# Side-chain requirements of a minibinder for a glutamate ligase domain

The starting design is a 63-residue minibinder that lies against its target, a glutamate ligase domain-containing protein from Micrococcaceae, using mainly its second helix and the long loop that follows.

Target sequence: YGVDPKAVRRGIQAYVPGNHRIQPVARENGVLWVNDSKATNPHAAAASLGTFNNVIWIAGGLSKGVSYDDLVRDHAARLKAVVLIGTDTAPLADALKRHAPDVPVILPPAGDTENMQTAATGGAIAGGSPVSGETVMVRAVASAAQLAASGDTVLMAPAAASMDQFSSYAHRGDAFIEAVRELVEGQAKTGEE

Starting design: SEIKRELEDFLKKVTDKKAEALARFSLSLFENGEYGEYQVINYKPTPEERKRAVELYQKLVNQ

The two are predicted to dock like this:
Amino acid sequence: YGVDPKAVRRGIQAYVPGNHRIQPVARENGVLWVNDSKATNPHAAAASLGTFNNVIWIAGGLSKGVSYDDLVRDHAARLKAVVLIGTDTAPLADALKRHAPDVPVILPPAGDTENMQTAATGGAIAGGSPVSGETVMVRAVASAAQLAASGDTVLMAPAAASMDQFSSYAHRGDAFIEAVRELVEGQAKTGEE
Amino acid sequence: SEIKRELEDFLKKVTDKKAEALARFSLSLFENGEYGEYQVINYKPTPEERKRAVELYQKLVNQ
Repeated sequence: YGVDPKAVRRGIQAYVPGNHRIQPVARENGVLWVNDSKATNPHAAAASLGTFNNVIWIAGGLSKGVSYDDLVRDHAARLKAVVLIGTDTAPLADALKRHAPDVPVILPPAGDTENMQTAATGGAIAGGSPVSGETVMVRAVASAAQLAASGDTVLMAPAAASMDQFSSYAHRGDAFIEAVRELVEGQAKTGEE
Repeated sequence: SEIKRELEDFLKKVTDKKAEALARFSLSLFENGEYGEYQVINYKPTPEERKRAVELYQKLVNQ
């Protein structure tokens, strides 16, 4: 052992993203599922979006005033469809309208945020019972599965902070992993016939 | 139903991957009875196959 190529690769592995950073979760029916929940801003998401083609992109959350224009423009050709998450989808949806208007964009059922909107207009956030982050991600993963075909990558790279619907980016990533595992297990049982 | 048959016939011939994805998603909504719960945004669907896929989605949610 020395400072030869072997030592350099160990150092590179020490800086390799941990869980939730361009993390392969599953490969099923020719579809690759990738967790990049640590992509909490557009710059972080650009790396994973630049890695794959035929991307079904799960994205959104707390944008914190960032612009999505460059991210969407630069990767529009890779996008097959987008599944939006987050309580305020407008910043990313507007960038998709401007720079990838031919890409289908899927929003979850309106009921996911209905109580929050009512509470906000009534002077209080509907802090009682918004749908859980787990439910948000199960629905997003189910939508992505219906859009996906062999050769596609489903990439959860939110380009946003997680705290509107999750306790942390790790919680968001774990919710994605669990939703994908449950989906793949269901598909594997059907295929065992 | 007529819209289910139109979606199935479209899927037999479609070549554009985005149009195919949207049509498959629309068929899933029909089969699950989830019309109108999801929103689909596609502002300038080109080429023609994407325009057709959007039209079929709109027929589904407006029936």

From the second helix, the binder's Lys18 forms a salt bridge with target Asp102, Ala21 sits against target Lys80 and Leu147, and Phe25 meets target Ile106, Ser143 and Leu147. The binder's loop runs alongside the target chain, with Gln39 and Ile41 making backbone hydrogen bonds to target Leu107 and Val105. Arg50, in the binder's third helix, also pairs with target Asp102.

All structures and effects described here are predictions from a model, and none has been checked by experiment. Each mutant is built from and compared with the reference, meaning the best design up to that point.

## 1. P47S

The binder's Pro47, in the loop before the third helix, has no lasting contact with the target. The serine mutant outperforms the starting design in silico and becomes the reference. Ser47 makes no steady contact either, but its neighbour Thr46 now hydrogen-bonds to target Asp102, while the binder's Tyr38 and Asn42 lose touch with target Pro108 and Pro104, respectively. Removing proline's ring may let the loop settle closer to the aspartate.

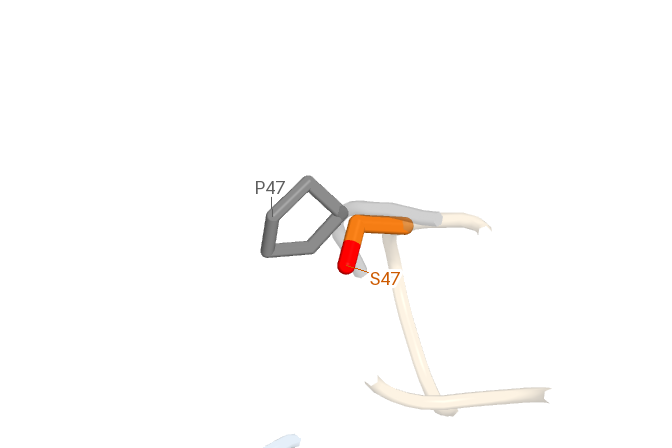
Position 47 in P47S, with the old side chain gray and the new one orange; target residues, blue in these close-ups, are too distant to appear. Throughout, dashed lines are the polar contacts of just the one model drawn; the discussion ignores those that don't recur across predictions.

## 2. Y43F

Tyr43, in the binder's loop, rests against target Lys97 and Pro101 and shares a backbone hydrogen bond with the latter. Phenylalanine leaves predicted affinity essentially unchanged, and the reference stands. Phe43 keeps the same contacts, suggesting that the hydroxyl adds little here.

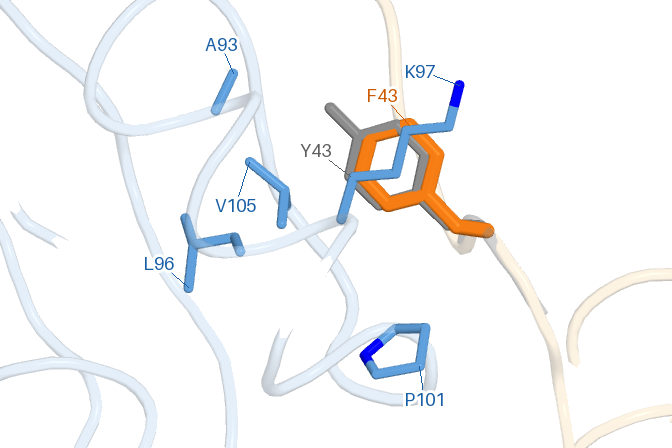
Y43F with target Ala93, Leu96, Lys97, Pro101 and Val105.

## 3. I41E

The binder's loop residue Ile41 touches target Leu107 and hydrogen-bonds through its backbone to target Val105. The predicted effect of glutamate is strongly negative, and it is discarded. The model can no longer place the binder reliably. A carboxylate beside this nonpolar stretch would probably give up water without finding a partner, which could unsettle the backbone pairing too.

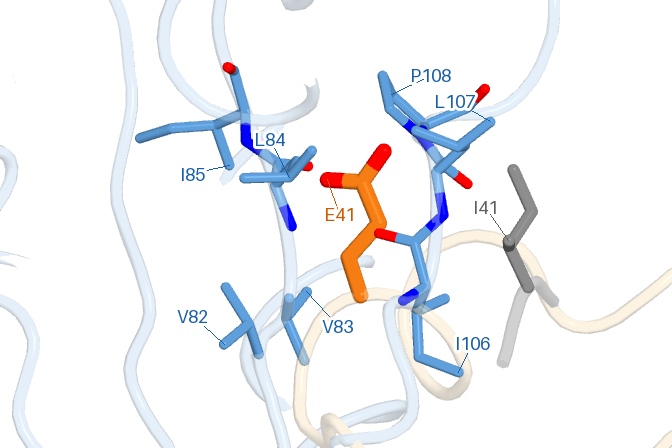
I41E superimposed on the earlier design's pose, with target residues including Leu84, Ile106 and Leu107.

## 4. A21Y/S28T

In the binder's second helix, Ala21 lies against target Lys80 and Ser28 against target Gln146. This double mutant underperforms by a wide margin in silico and is dropped. No dependable binding arrangement emerges. Tyrosine may be too large for the space alanine fills, though threonine, which is branched and less suited to helices, could share the blame.

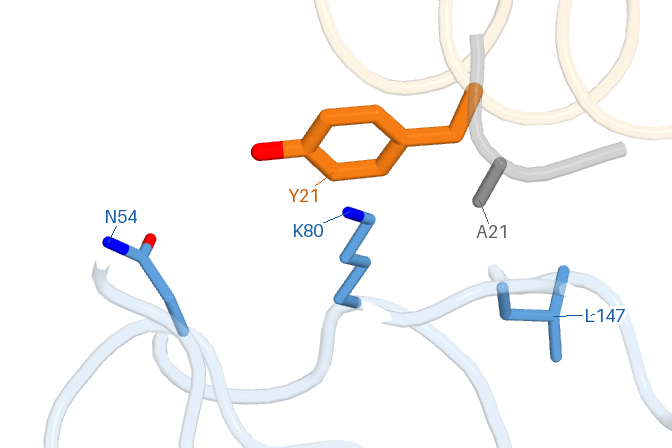
A21Y with target Asn54, Lys80 and Leu147.

## 5. A21F/Y38E

Here the binder's Ala21, next to target Lys80, changes together with Tyr38, a loop residue contacting target Ile106 and Pro109. The pair is expected to reduce affinity sharply and is not kept. The binder's placement is again uncertain. Crowding at position 21 would fit both aromatic mutants, but exchanging Tyr38's ring for a charge beside nonpolar target residues is also a plausible cause.

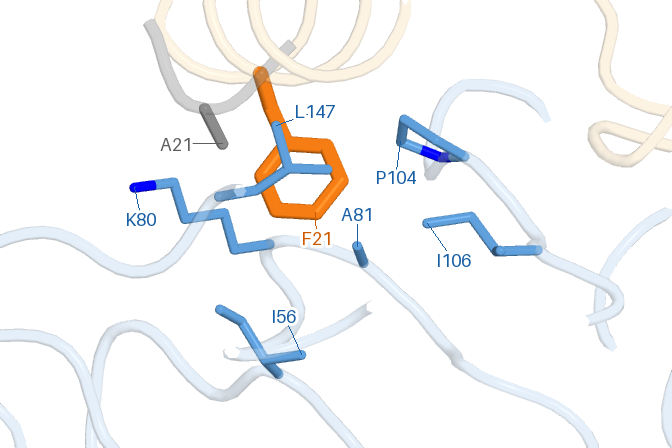
A21F with target residues including Lys80, Ala81, Pro104, Ile106 and Leu147.

## 6. S28D/E37G

The binder's Ser28 touches target Gln146, and its loop residue Glu37 touches target Pro109. The mutant is predicted to bind far more weakly, so the reference is retained. Asp28 still meets Gln146, whereas Gly37 only grazes target Pro108, Pro109 and Ala110. Glycine may loosen the loop, and aspartate is a poor helix former, but their effects cannot be separated.

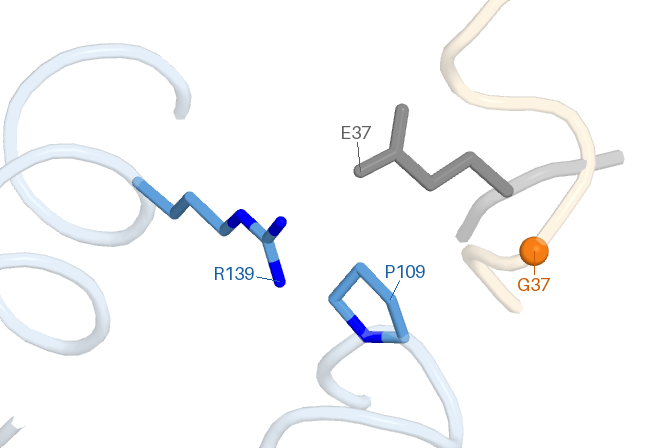
E37G with target Pro109 and Arg139.

## 7. A21V/I41V

Valine replaces both the binder's Ala21, against target Lys80, and Ile41, against target Val105 and Leu107. The predicted effect is large and negative, and neither mutation is carried forward. Val21 contacts Lys80 and also target Leu147; Val41 keeps the backbone bond to Val105 but no longer reaches Leu107. Either the shorter side chain at 41 or a branched one crowding the helix face at 21 could be responsible.

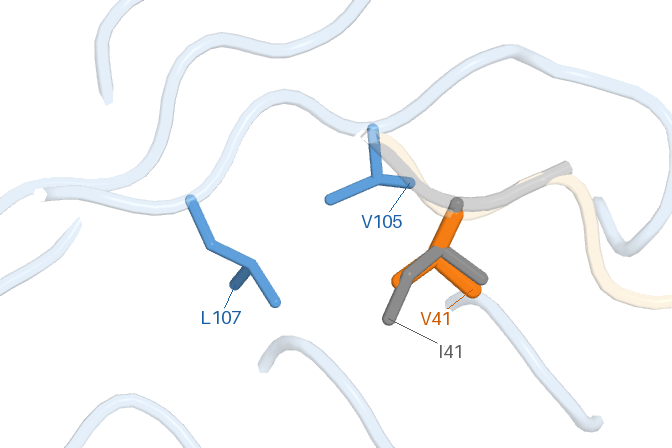
I41V with target Val105 and Leu107.

## 8. R24E

In the reference, Arg24 of the binder's second helix only brushes target Gln146, Ala148 and Ala149. Reversing its charge is expected to reduce affinity greatly, and arginine stays. The mutant has no well-defined position on the target, a result that such light contacts do not explain. One possibility is electrostatic: these residues lie at the end of a target helix, where exposed carbonyl oxygens would suit a positive charge and repel a negative one.

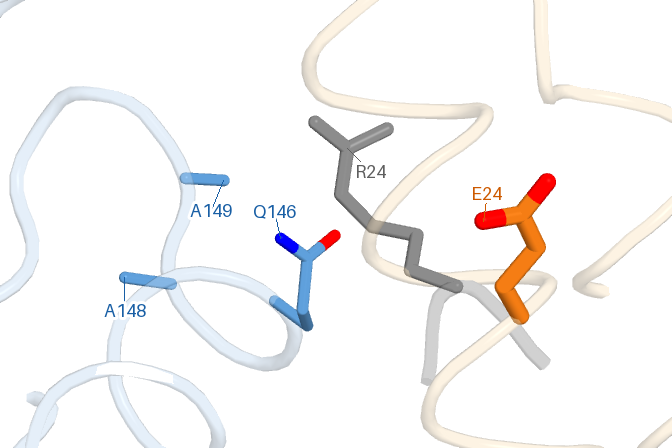
R24E superimposed on the earlier design's pose, with target Gln146, Ala148 and Ala149.

## 9. K18N/K44S

The binder's Lys18 lies against target Lys80, Val103 and Pro104, while its loop residue Lys44 touches target Pro101 and forms a backbone hydrogen bond with it. This mutant is predicted to bind more tightly and becomes the reference.

Asn18 hydrogen-bonds to the backbone of target Leu79 and Lys80 and contacts target Asp102, Val103 and Pro104. Nearby, the binder's Lys17 bonds to the backbone of target Ala77, and its Glu20 forms a salt bridge with Lys80. Ser44 keeps only a faint contact, and the binder's Tyr43 loses its backbone bond to Pro101. A short, neutral amide may seat the helix better than one lysine beside another, although K44S could also contribute.

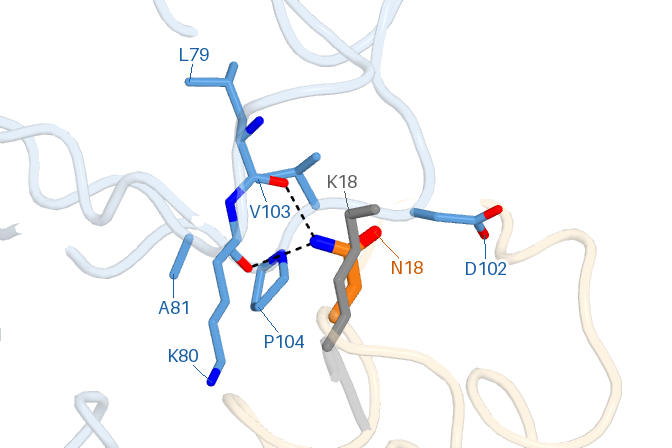
K18N with target Leu79, Lys80, Ala81, Asp102, Val103 and Pro104.

## 10. K13T

Lys13, in the binder's first helix, makes no persistent target contact. With threonine the predicted effect is neutral, and the mutation is not adopted. Thr13 is likewise out of contact, as befits a position away from the interface.

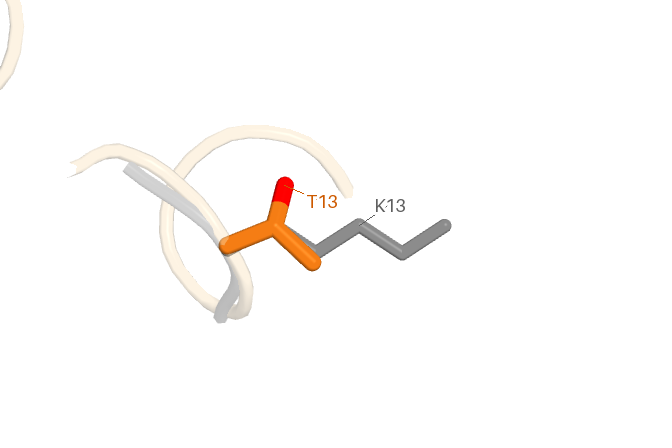
K13T, with no target residue near enough to show.

## 11. E20R/R50Y

The binder's Glu20 pairs with target Lys80, while Arg50 hydrogen-bonds to the backbone of target Asp102 and touches Asp102 and Pro104. In silico the mutant performs on a par with the reference, which stays. Arg20 finds no steady partner, and the binder's Lys17 and Phe25 lose a contact with Lys80 and a backbone bond with target Gln146, respectively. Tyr50 covers target Asp102, Val103 and Pro104, and the binder's Ser47 gains a backbone hydrogen bond to Asp102. Gains and losses may cancel, or both may be small.

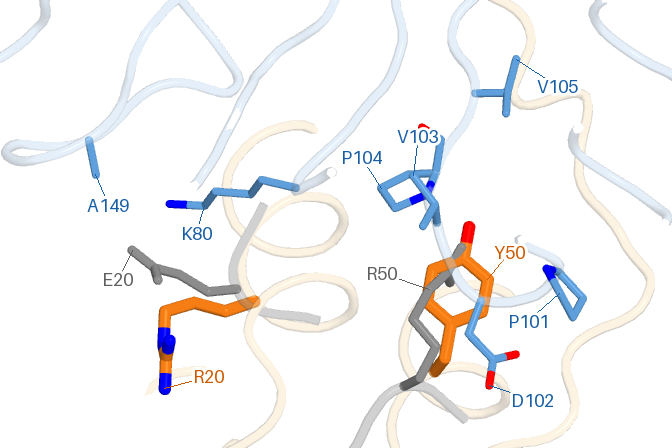
E20R/R50Y with target residues including Lys80, Asp102, Val103 and Pro104.

## 12. R50Y

The binder's Arg50, against target Asp102 and Pro104, is now replaced on its own. No appreciable change in affinity is expected, and the reference is kept. Tyr50 touches both residues, and although arginine's hydrogen bond is gone, the binder's Ser47 again bonds to Asp102. This looks like an even exchange, and it implies that E20R cost little in the previous mutant.

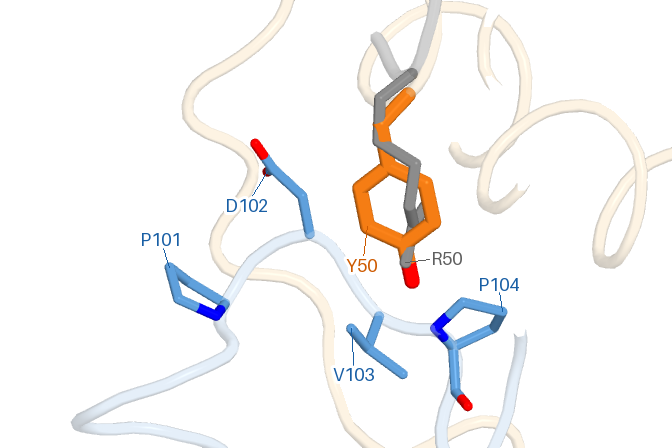
R50Y with target Pro101, Asp102, Val103 and Pro104.

## 13. S28A/Q58K

The binder's Ser28 hydrogen-bonds to target Gln146 in the current reference, whereas Gln58, in the third helix, has no regular target contact. The mutant is predicted to bind about as tightly and is set aside. Lys58 stays clear of the target. Ala28 still touches Gln146 but cannot make serine's bond, and the binder's Phe25 and Glu34 also lose their hydrogen bonds to that glutamine. These bonds therefore appear dispensable.

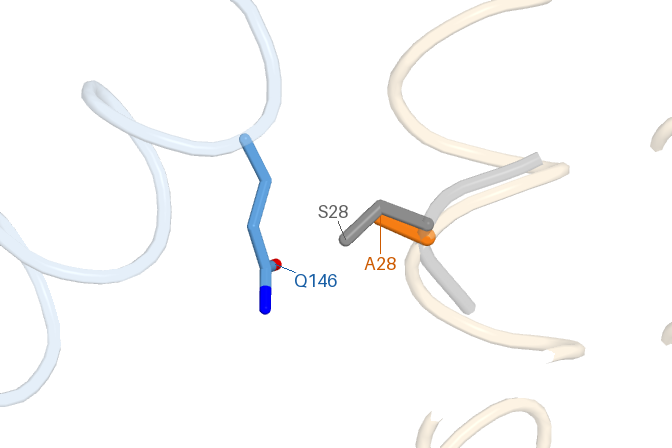
S28A with target Gln146.

## 14. S44T

Ser44, in the binder's loop, only skims target Pro101 and Asp102. Threonine makes no real difference in silico, so serine remains. Thr44 is equally peripheral, and its extra methyl group seems to find nothing to engage.

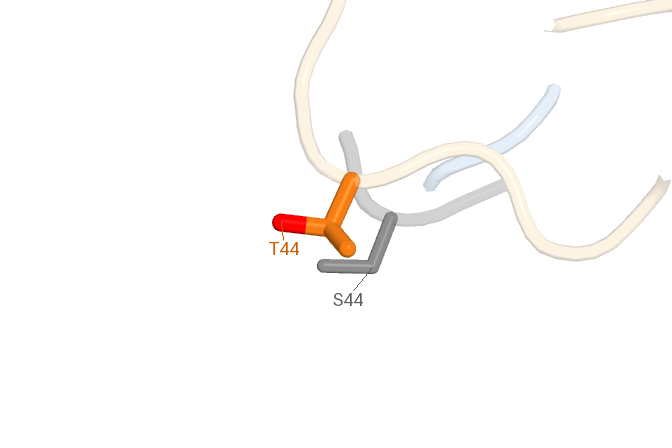
S44T, with no target residue within drawing range.

## 15. Y43Q/R50Y

The binder's Tyr43 now hydrogen-bonds to the backbone of target Ala93 and lies against target Lys97, Pro101 and Val105; Arg50 meets target Asp102 and Pro104. Together the mutations are expected to enhance affinity, and the mutant becomes the reference.

Gln43 has no stable target contact. Instead, the binder's Asn42 touches Pro101 and hydrogen-bonds to the backbone of target Ala100 and Val103. Tyr50 spans Asp102, Val103 and Pro104, while the binder's Ile41 loses contact with target Leu107. Since R50Y alone was neutral, the gain probably requires Y43Q, either by itself or in concert with Tyr50. Removing the ring, which Y43F preserved, may let the loop shift so that Asn42 can reach the target backbone.

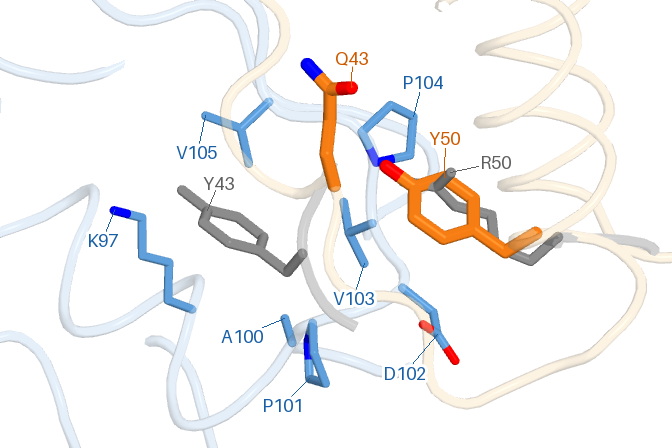
Y43Q/R50Y with target residues including Lys97, Ala100, Pro101, Asp102, Val103 and Pro104.

## 16. E20S

Glu20, in the binder's second helix, forms a salt bridge with target Lys80. The predicted effect of serine is negligible, and glutamate is retained. Ser20 makes no sustained contact. As with E20R, losing the bridge seems cheap, perhaps because water competes well for charges at the edge of an interface.

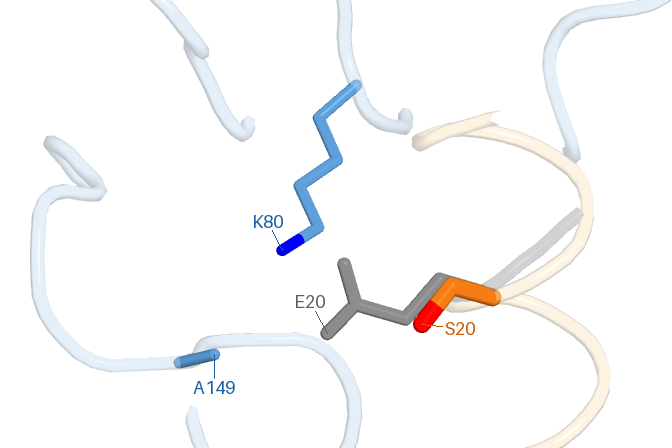
E20S with target Lys80 and Ala149.

## 17. P45A

The binder's loop residue Pro45 has only a glancing contact with target Asp102. The alanine mutant matches the reference in silico without displacing it. Ala45 sits just as lightly against Asp102, suggesting that the loop does not depend on this proline's rigidity.

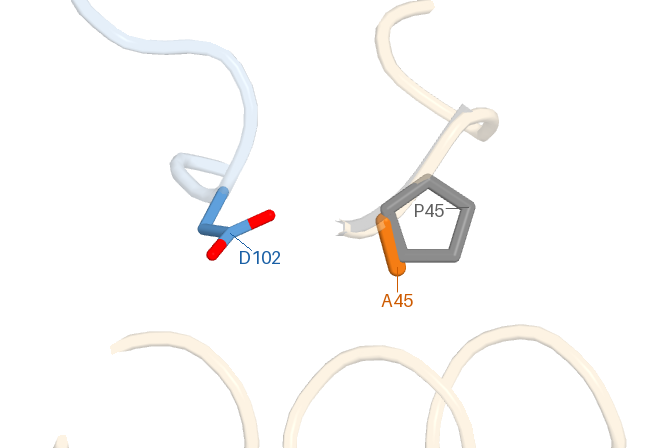
P45A with target Asp102.

## What the target favors

The best design overall is mutant 15, which carries K18N/Y43Q/K44S/P47S/R50Y. It is predicted to bind far more tightly than the starting design, with a confidently modelled interface.

Final design: SEIKRELEDFLKKVTDKNAEALARFSLSLFENGEYGEYQVINQSPTSEEYKRAVELYQKLVNQ

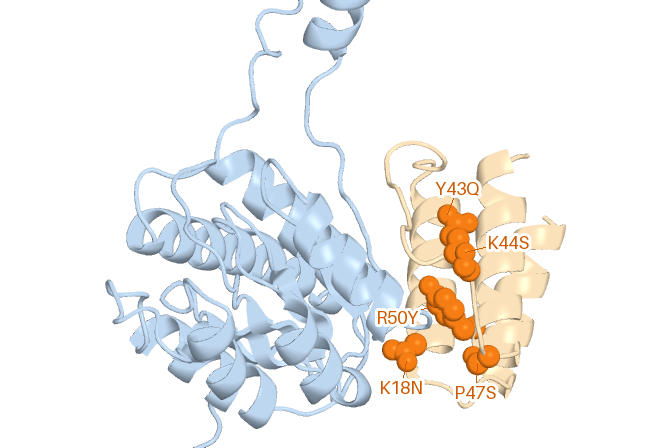
The final complex, with the target pale blue, the binder pale orange and side chains that differ from the start shown as orange spheres.

Along the binder's second helix, the predictions favor a compact hydrogen-bonding residue, Asn18, facing the backbone of target Leu79 and Lys80. Alanine is the safest choice at 21: every larger replacement fared much worse, though always alongside another mutation. Phe25, never varied, supplies an aromatic surface against target Ile106 and Leu147. Arg24 is best kept, despite its sparse contacts.

In the binder's loop, the models favor backbone pairing of Gln39 and Ile41 with target Leu107 and Val105, with a hydrophobic side chain at 41. Glutamine at 43, together with Tyr50, accompanies hydrogen bonding from Asn42 to the target backbone. The small polar residues Thr46 and Ser47 bond to target Asp102, and Tyr50 lies over target Asp102 to Pro104. Binder positions 13, 20, 44, 45 and 58 tolerate the substitutions tried, as does 28 with alanine.

The predictions argue most clearly against glutamate at binder positions 24 and 41. On the weaker evidence of double mutants, they also discourage bulk at 21, threonine or aspartate at 28, valine at 41, and removing the side chain at 37 or the ring at 38 beside target Pro109.